Interface swaps in an antibody Fv against a pentapeptide repeat protein

The target is a pentapeptide repeat-containing protein from Corynebacterium mastitidis, possibly one domain of it.

Target sequence: MPLNFCGKNVSILESYSGEDFSHQNLDMLSAYGLTIENVSFKGSSLRHAGFTLSTLINVDFTDADLRDAWLDDTELDGCIFTNADLRGAKLEMSNITPEQLRSARTDETTRLHC

Starting Fv, numbered sequentially along each chain: VH: QVQLVQSGAEVKKPGSSVKVSCKASGGSISSSKVSWVRQAPGQGLEWMGWIHSKYGMINYAQKFQGRVIITADESSNTAYMELNSLKSEDTAVYYCAKELKWRVITDDGFTLKYDVIWGQGTMVTVSS VL: DIVLTQTPLSLPVSLGDQASISCRSSQSYRYSNGSSYIHWYLQKPGQSPKLLIYKVSNRASGVPDRFSGSGSGTDFTLKISRVEAEDLGVYFCSQDLPHRTTTFGAGTKLELK

Co-folded model of the target and the binder:
Amino acid sequence: MPLNFCGKNVSILESYSGEDFSHQNLDMLSAYGLTIENVSFKGSSLRHAGFTLSTLINVDFTDADLRDAWLDDTELDGCIFTNADLRGAKLEMSNITPEQLRSARTDETTRLHC
Amino acid sequence: QVQLVQSGAEVKKPGSSVKVSCKASGGSISSSKVSWVRQAPGQGLEWMGWIHSKYGMINYAQKFQGRVIITADESSNTAYMELNSLKSEDTAVYYCAKELKWRVITDDGFTLKYDVIWGQGTMVTVSS
Amino acid sequence: DIVLTQTPLSLPVSLGDQASISCRSSQSYRYSNGSSYIHWYLQKPGQSPKLLIYKVSNRASGVPDRFSGSGSGTDFTLKISRVEAEDLGVYFCSQDLPHRTTTFGAGTKLELK
Repeated sequence: MPLNFCGKNVSILESYSGEDFSHQNLDMLSAYGLTIENVSFKGSSLRHAGFTLSTLINVDFTDADLRDAWLDDTELDGCIFTNADLRGAKLEMSNITPEQLRSARTDETTRLHC
Repeated sequence: QVQLVQSGAEVKKPGSSVKVSCKASGGSISSSKVSWVRQAPGQGLEWMGWIHSKYGMINYAQKFQGRVIITADESSNTAYMELNSLKSEDTAVYYCAKELKWRVITDDGFTLKYDVIWGQGTMVTVSS
Repeated sequence: DIVLTQTPLSLPVSLGDQASISCRSSQSYRYSNGSSYIHWYLQKPGQSPKLLIYKVSNRASGVPDRFSGSGSGTDFTLKISRVEAEDLGVYFCSQDLPHRTTTFGAGTKLELK
């Protein structure tokens, strides 16, 4: 199980609001089944990070490196993906919008289906 | 055309256990959350818990924590709910329910659609 | 713990009437983007519940446009513009904490006068 760089052990019942995690190396972050609101990951490295089944509301991923991140089955209402790198990211069953997706870097490895 | 078919009605004595099955067809039991909800005669709906077996995640309602076990078996495409230490108050119809999500193409790109399908219900009667 | 209070508990109607059912949440789960995870189900006599409306105002597949949902904050409403016989039954609102818990209202029985 990867270590959580956010400085806390997290669980499905945990929620976070208003935290600033910008410009951090958070590769392989384990944020499974969390509620996260009004949090910044601006400019952070989040490669292979796990957000599966999380509820992410107004989370700022501007300029974040999300390559190969797990965003499957997420709620992403109000999240900002401007210039985020979503190559290899898993977005199946997420509610990512066309606008959110177009603002990010994607390619044929970005997974939206199945 | 996902369908959920549940096991048949059961009559149980107080203190015993029941295990209700919920078999999916037309889709995978593991593709989304499967919830268990019960309804006592003439009463409303009471959420018991859910499983998302693709991710190995389970959450129970606090009222049932310690008495309920929710599992899934991908090879048989079946979810299960086991309720232990049965009391007369546990007499109810037990339902499984499964989320369905899919994308449809629109003029703007796509939109996400949502539905919840329910099994037919399983009557469990607890009486001495 | 969330409590959903539905009013009325019984709603007698004539066919063709407009019907309105209220669901009030004890706690607002309106996220900062305005989202609410309020759903409406119909349970016809002898049947399993069926989803009508999800996330306040979105009709599920195959649901007629005479059904509409609205609301914000803690107050939500289901409306039926012209009640038909097939609409009779018990209506439940629910509130999700996505990927956590679900709470149901006590139900509103829509029945003929």

All structures and binding outcomes here come from computation, not experiment.

1. The first variant is heavy M57->K + light N33->K + light H99->W. Heavy M57 and light H99 rest on target L53, H99 also bonds to the target D73 backbone, and light N33 grazes target I57. The combination is predicted to be strongly deleterious. No reliable pose emerges, so no single swap can be blamed.

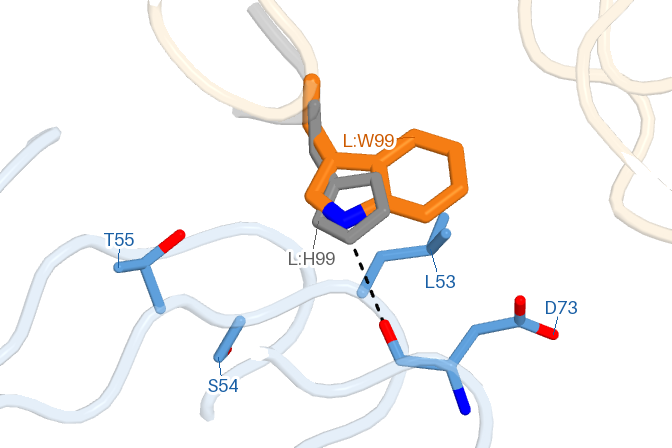
Light H99->W near target L53 and D73, with the old side chain gray, the new one orange and target residues blue. Here and below, any dashes link polar atoms that lie close in one sampled model; the description keeps to bonds found in a majority of the models.

2. Light H99->W is tried alone, at the CDR-L3 position touching target L53 and D73. Predicted affinity is lower. Tryptophan keeps both contacts and heavy K101 gains a salt bridge to target E75, but heavy F110 loses target T97. The larger ring may disturb the fit elsewhere.

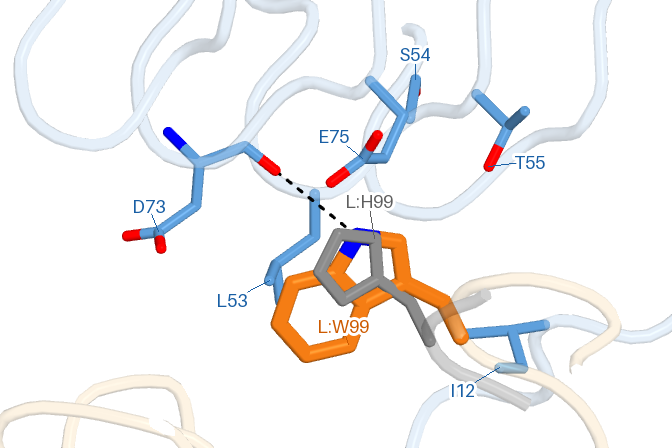
Light H99->W near target L53, D73 and E75.

3. Next comes heavy Y55->R + heavy R103->L + light Y37->R + light R100->V. The old residues hydrogen-bond, respectively, to target D72 and D73, S94 and L112, D77, and L13 and T35. The variant underperforms badly in silico. It has no dependable pose, perhaps because so many polar anchors change together.

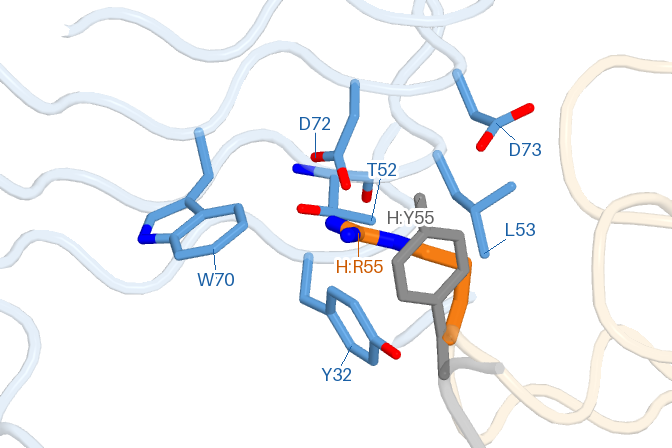
Heavy Y55->R, overlaid on the template's pose, near target L53, D72 and D73.

4. In heavy K101->T + heavy F110->R + heavy L112->F + light S32->H, the outgoing residues contact, respectively, target D73 and M93, T97, P98 and L101, N95, and N58. Predicted affinity is far lower, and the pose is unresolved. Losing a salt bridge while putting charge on a nonpolar patch is a plausible cause.

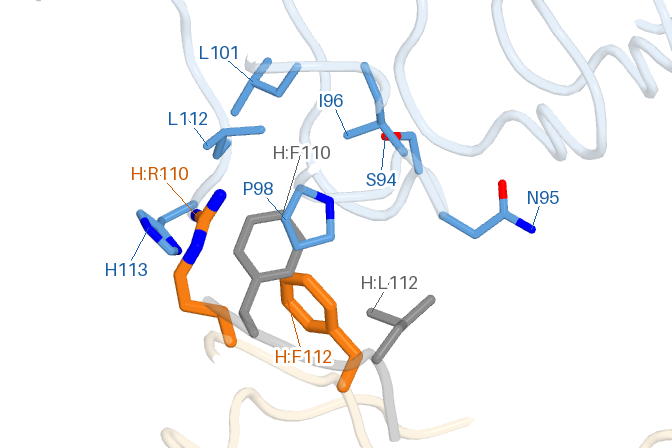
Heavy F110->R + heavy L112->F, overlaid on the template's pose, near target N95, P98 and L101.

5. Heavy Y55->K + heavy R103->S + heavy F110->H alters the contacts with target D72 and D73, S94 and L112, and P98 and L101. This is predicted to be very harmful, leaving no trustworthy pose. Lysine complements the aspartates in charge, but may not replace a tyrosine that both packs and hydrogen-bonds.

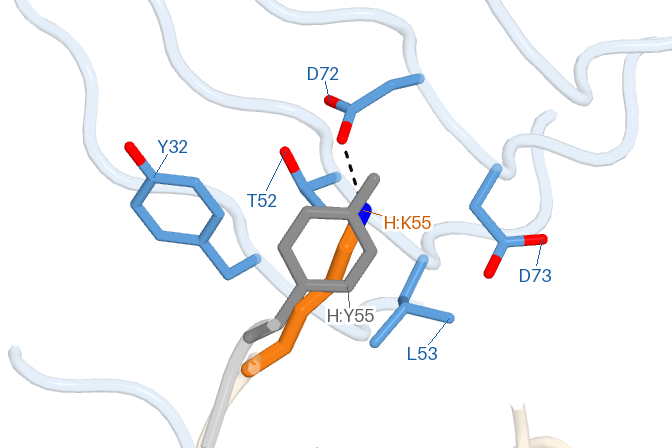
Heavy Y55->K near target T52, D72 and D73.

6. Light N33->S shortens a CDR-L1 residue that only brushes target I57. The swap is predicted to be beneficial and enters the template. Serine hydrogen-bonds to target D77, while light Y37 and light K55 lose their bonds to it. A small hydroxyl probably suits this carboxylate, though the traded contacts leave the gain only partly explained.

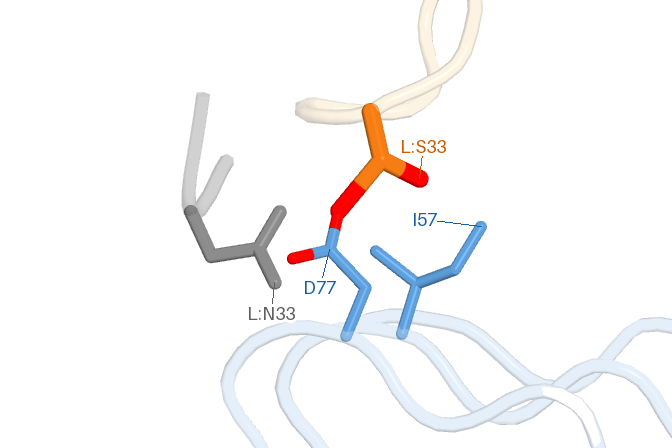
Light N33->S near target I57 and D77, with the earlier binder overlaid on the variant's pose.

7. This variant carries heavy G109->N + heavy L112->W + light R30->K + light S33->A. Heavy G109 and light R30 skim target P98 and E37, heavy L112 lies against target N95, and light S33 bonds to target D77. Predicted affinity is much lower. Asparagine packs against target P98 and tryptophan adds target S94 and I96, but alanine cannot bond to D77. Hydrogen bonds from heavy R103, heavy D108 and light S32 also vanish, and these losses may outweigh the added packing.

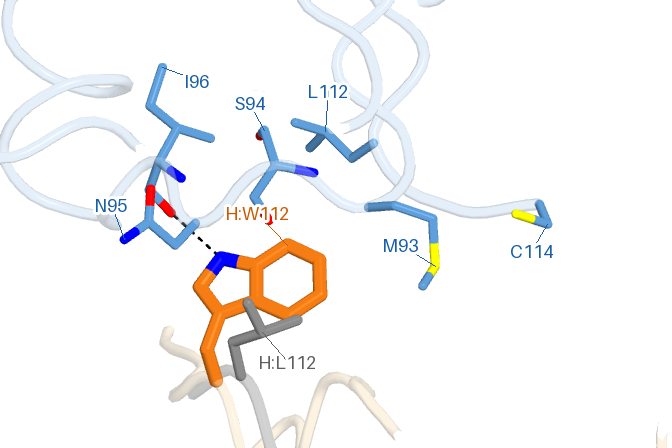
Heavy L112->W near target S94, N95 and I96.

8. The swaps are heavy K101->R + heavy R103->L + heavy G109->S + light R30->Y. The first two residues hold target D73, M93, S94 and L112, while the others graze target P98 and E37. The set is predicted to be severely deleterious and yields no credible pose. Leucine's inability to donate side-chain hydrogen bonds may contribute.

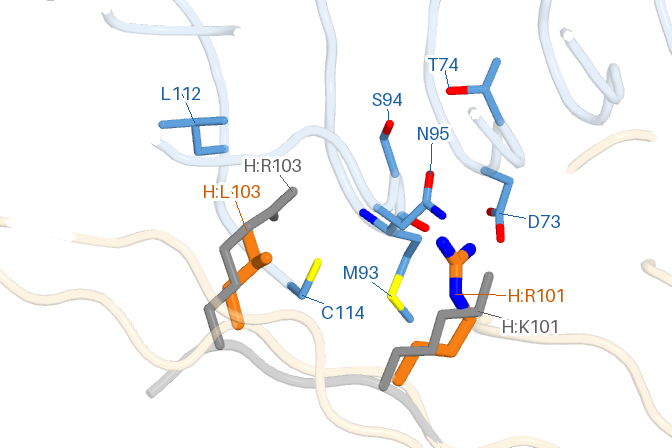
Heavy R103->L + heavy K101->R, overlaid on the template's pose, near target D73, M93 and S94.

9. Heavy H52->F + heavy Y114->R + light Y31->L replaces a histidine on target L53, a tyrosine without stable contacts, and a tyrosine on target I57. The variant outperforms the template in silico and replaces it. Phenylalanine covers target L53 and D73, arginine forms a salt bridge with target E75, and leucine keeps target I57. Broader packing and charge pairing could both help, but neither is isolated.

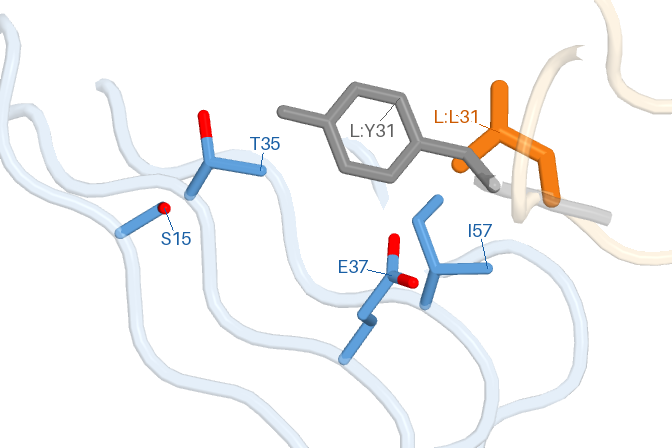
Light Y31->L near target E37 and I57.

10. Heavy R103->H + heavy F110->Y + light R100->K changes residues that meet, respectively, the backbone of target L91, S94 and L112, the target stretch from I96 to L101, and target L13. Predicted affinity is markedly lower. Tyrosine bonds to the target I96 backbone but leaves T97 and P98, histidine misses target L91, and lysine only skims target L13. The shorter basic residues may lack the necessary reach in this pose.

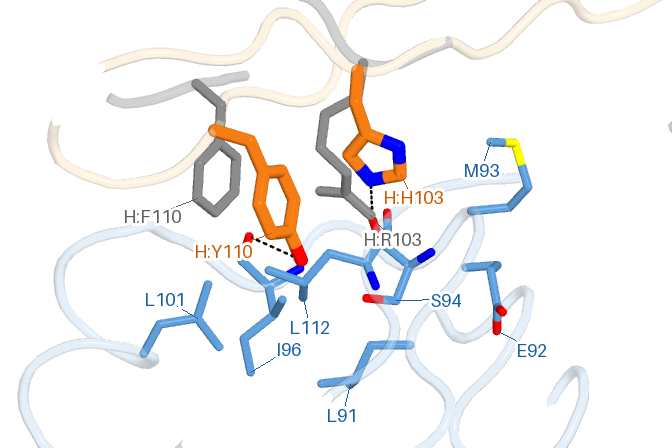
Heavy R103->H + heavy F110->Y near target L91, S94, I96 and L112.

11. In heavy F110->Y + light G34->S + light R100->K, the phenylalanine covers target I96, T97, P98 and L101, the glycine has no lasting contact, and the arginine holds target L13. The combination is predicted to be very harmful. Lysine retains target L13 and serine finds no partner, while tyrosine touches only target L101 and L112. That reduced coverage may be responsible.

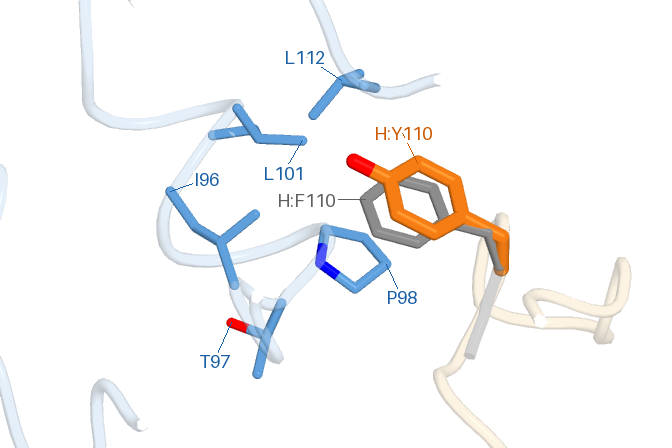
Heavy F110->Y near target P98, L101 and L112.

12. Heavy M57->F + heavy K101->L + light H99->L alters two residues on target L53 and the lysine paired with target D73. The variant falls far short in silico, without a reliable pose. Leucine cannot form the salt bridge, which is one possible cause.

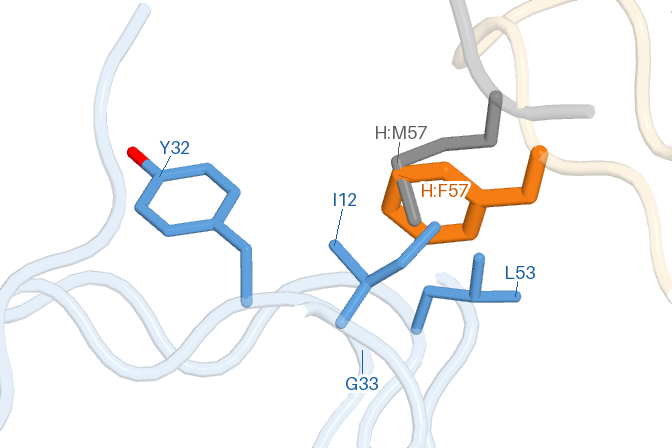
Heavy M57->F near target I12, Y32 and L53.

13. Here the swaps are heavy N59->Y + heavy R103->Q + light S35->K + light H99->Y. The old residues touch, respectively, target I12, the backbone around S94, D77 (faintly) and L53. Predicted affinity is far lower. The pose shifts, glutamine keeps only the backbone bond to target S94, and heavy K101 loses its bond to target M93. The tyrosines pack on target L13 and L53, apparently without compensating.

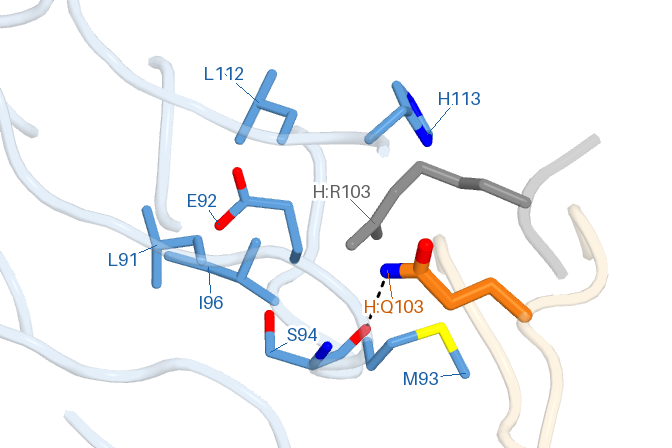
Heavy R103->Q near target M93, S94 and L112.

14. Heavy M57->R + heavy F110->L + light Y37->G + light R100->E changes contacts with target I12, Y32 and L53, I96 to L101, E75 and D77, and L13. The variant is predicted to be deleterious. Arginine keeps only target L53, leucine reaches only target L112, and glycine and glutamate contribute little. The thinner interface probably explains the decline.

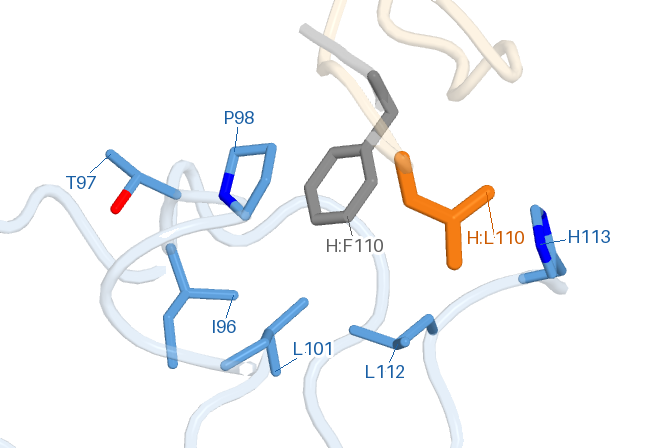
Heavy F110->L near target P98, L101 and L112.

15. Heavy I58->A + heavy R103->H + light R100->K replaces a faint contact with target I12 and two arginines bonded to target backbone, at L91, S94 and L112 and at L13. It underperforms in silico. Histidine turns to target H113, alanine has no partner, and lysine makes only glancing contacts. The missing backbone bonds are a likely cost.

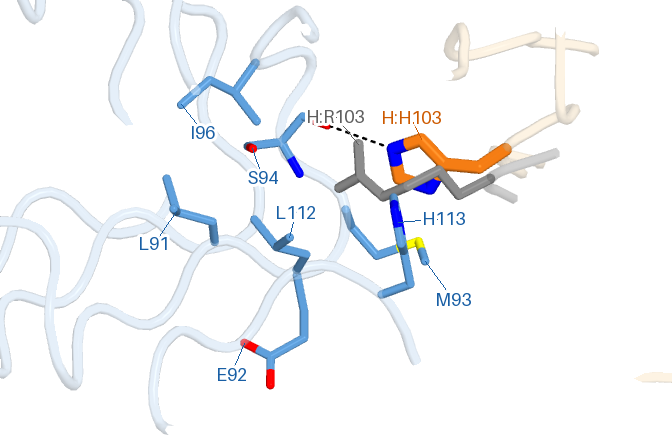
Heavy R103->H near target S94, L112 and H113.

16. The variant is heavy F110->Y + light G34->S + light H99->D + light R100->K. Heavy F110 covers target I96 to L101, light G34 is unengaged, and light H99 and R100 lie on target L53 and L13. It is predicted to be helpful and becomes the template. Tyrosine bonds to the backbone of target I96 and T97 while packing on P98, L101 and L112. Lysine bonds to target T55 and the L53 backbone, and light P98 to target T35. Only light H99->D separates this from variant 11, so it makes the difference in this background. Aspartate has no stable target contact and may instead let CDR-L3 settle differently.

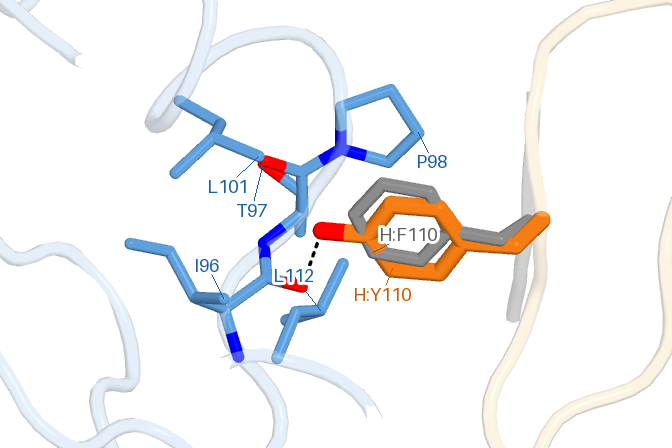
Heavy F110->Y near target I96, T97, P98 and L101.

17. Heavy Y110->F + light L31->Y + light D99->H restores three starting residues. Heavy Y110 bonds to target I96 and T97, light L31 grazes target N38 and N58, and light D99 has no partner. Predicted affinity is lower. Histidine regains target L53 and tyrosine meets target T35, but phenylalanine forfeits the backbone bonds and light P98 loses T35. The result suggests that the template's swaps work together.

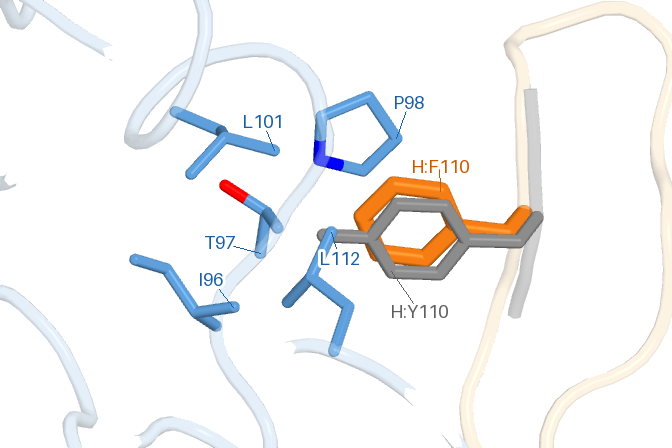
Heavy Y110->F near target I96, T97 and L101.

Variant 16 is the best overall and is predicted to bind far better than the start. It carries heavy H52->F + F110->Y + Y114->R and light Y31->L + N33->S + G34->S + H99->D + R100->K.

Final sequence: VH: QVQLVQSGAEVKKPGSSVKVSCKASGGSISSSKVSWVRQAPGQGLEWMGWIFSKYGMINYAQKFQGRVIITADESSNTAYMELNSLKSEDTAVYYCAKELKWRVITDDGYTLKRDVIWGQGTMVTVSS VL: DIVLTQTPLSLPVSLGDQASISCRSSQSYRLSSSSSYIHWYLQKPGQSPKLLIYKVSNRASGVPDRFSGSGSGTDFTLKISRVEAEDLGVYFCSQDLPDKTTTFGAGTKLELK

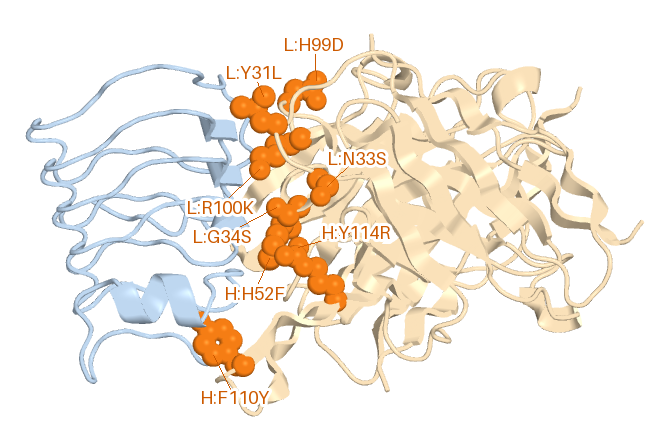
The final complex, with the target pale blue, the binder pale orange and side chains differing from the start as orange spheres.

The predictions favor basic residues and hydroxyl groups against the target's acidic surface. Heavy Y55 and K101 engage target D72 and D73, heavy R114 and light K55 pair with target E75, light K55 and Y37 hold target D77, and light R30 meets target E37. Serine is preferred to asparagine at light 33, although its D77 bond is not among the final contacts.

Target L53 takes nonpolar packing from heavy W50, F52 and M57. The backbone of target S94 and L112 suits a long hydrogen-bond donor, heavy R103, and the patch around target P98 and L101 suits an aromatic at heavy 110. Tyrosine there and lysine at light 100 are favored only alongside aspartate at light 99.

The predictions discourage tryptophan at light 99 and the replacement of several anchors at once. Every variant altering heavy Y55, M57, K101 or R103 fares worse in silico, although none of those positions is tested alone.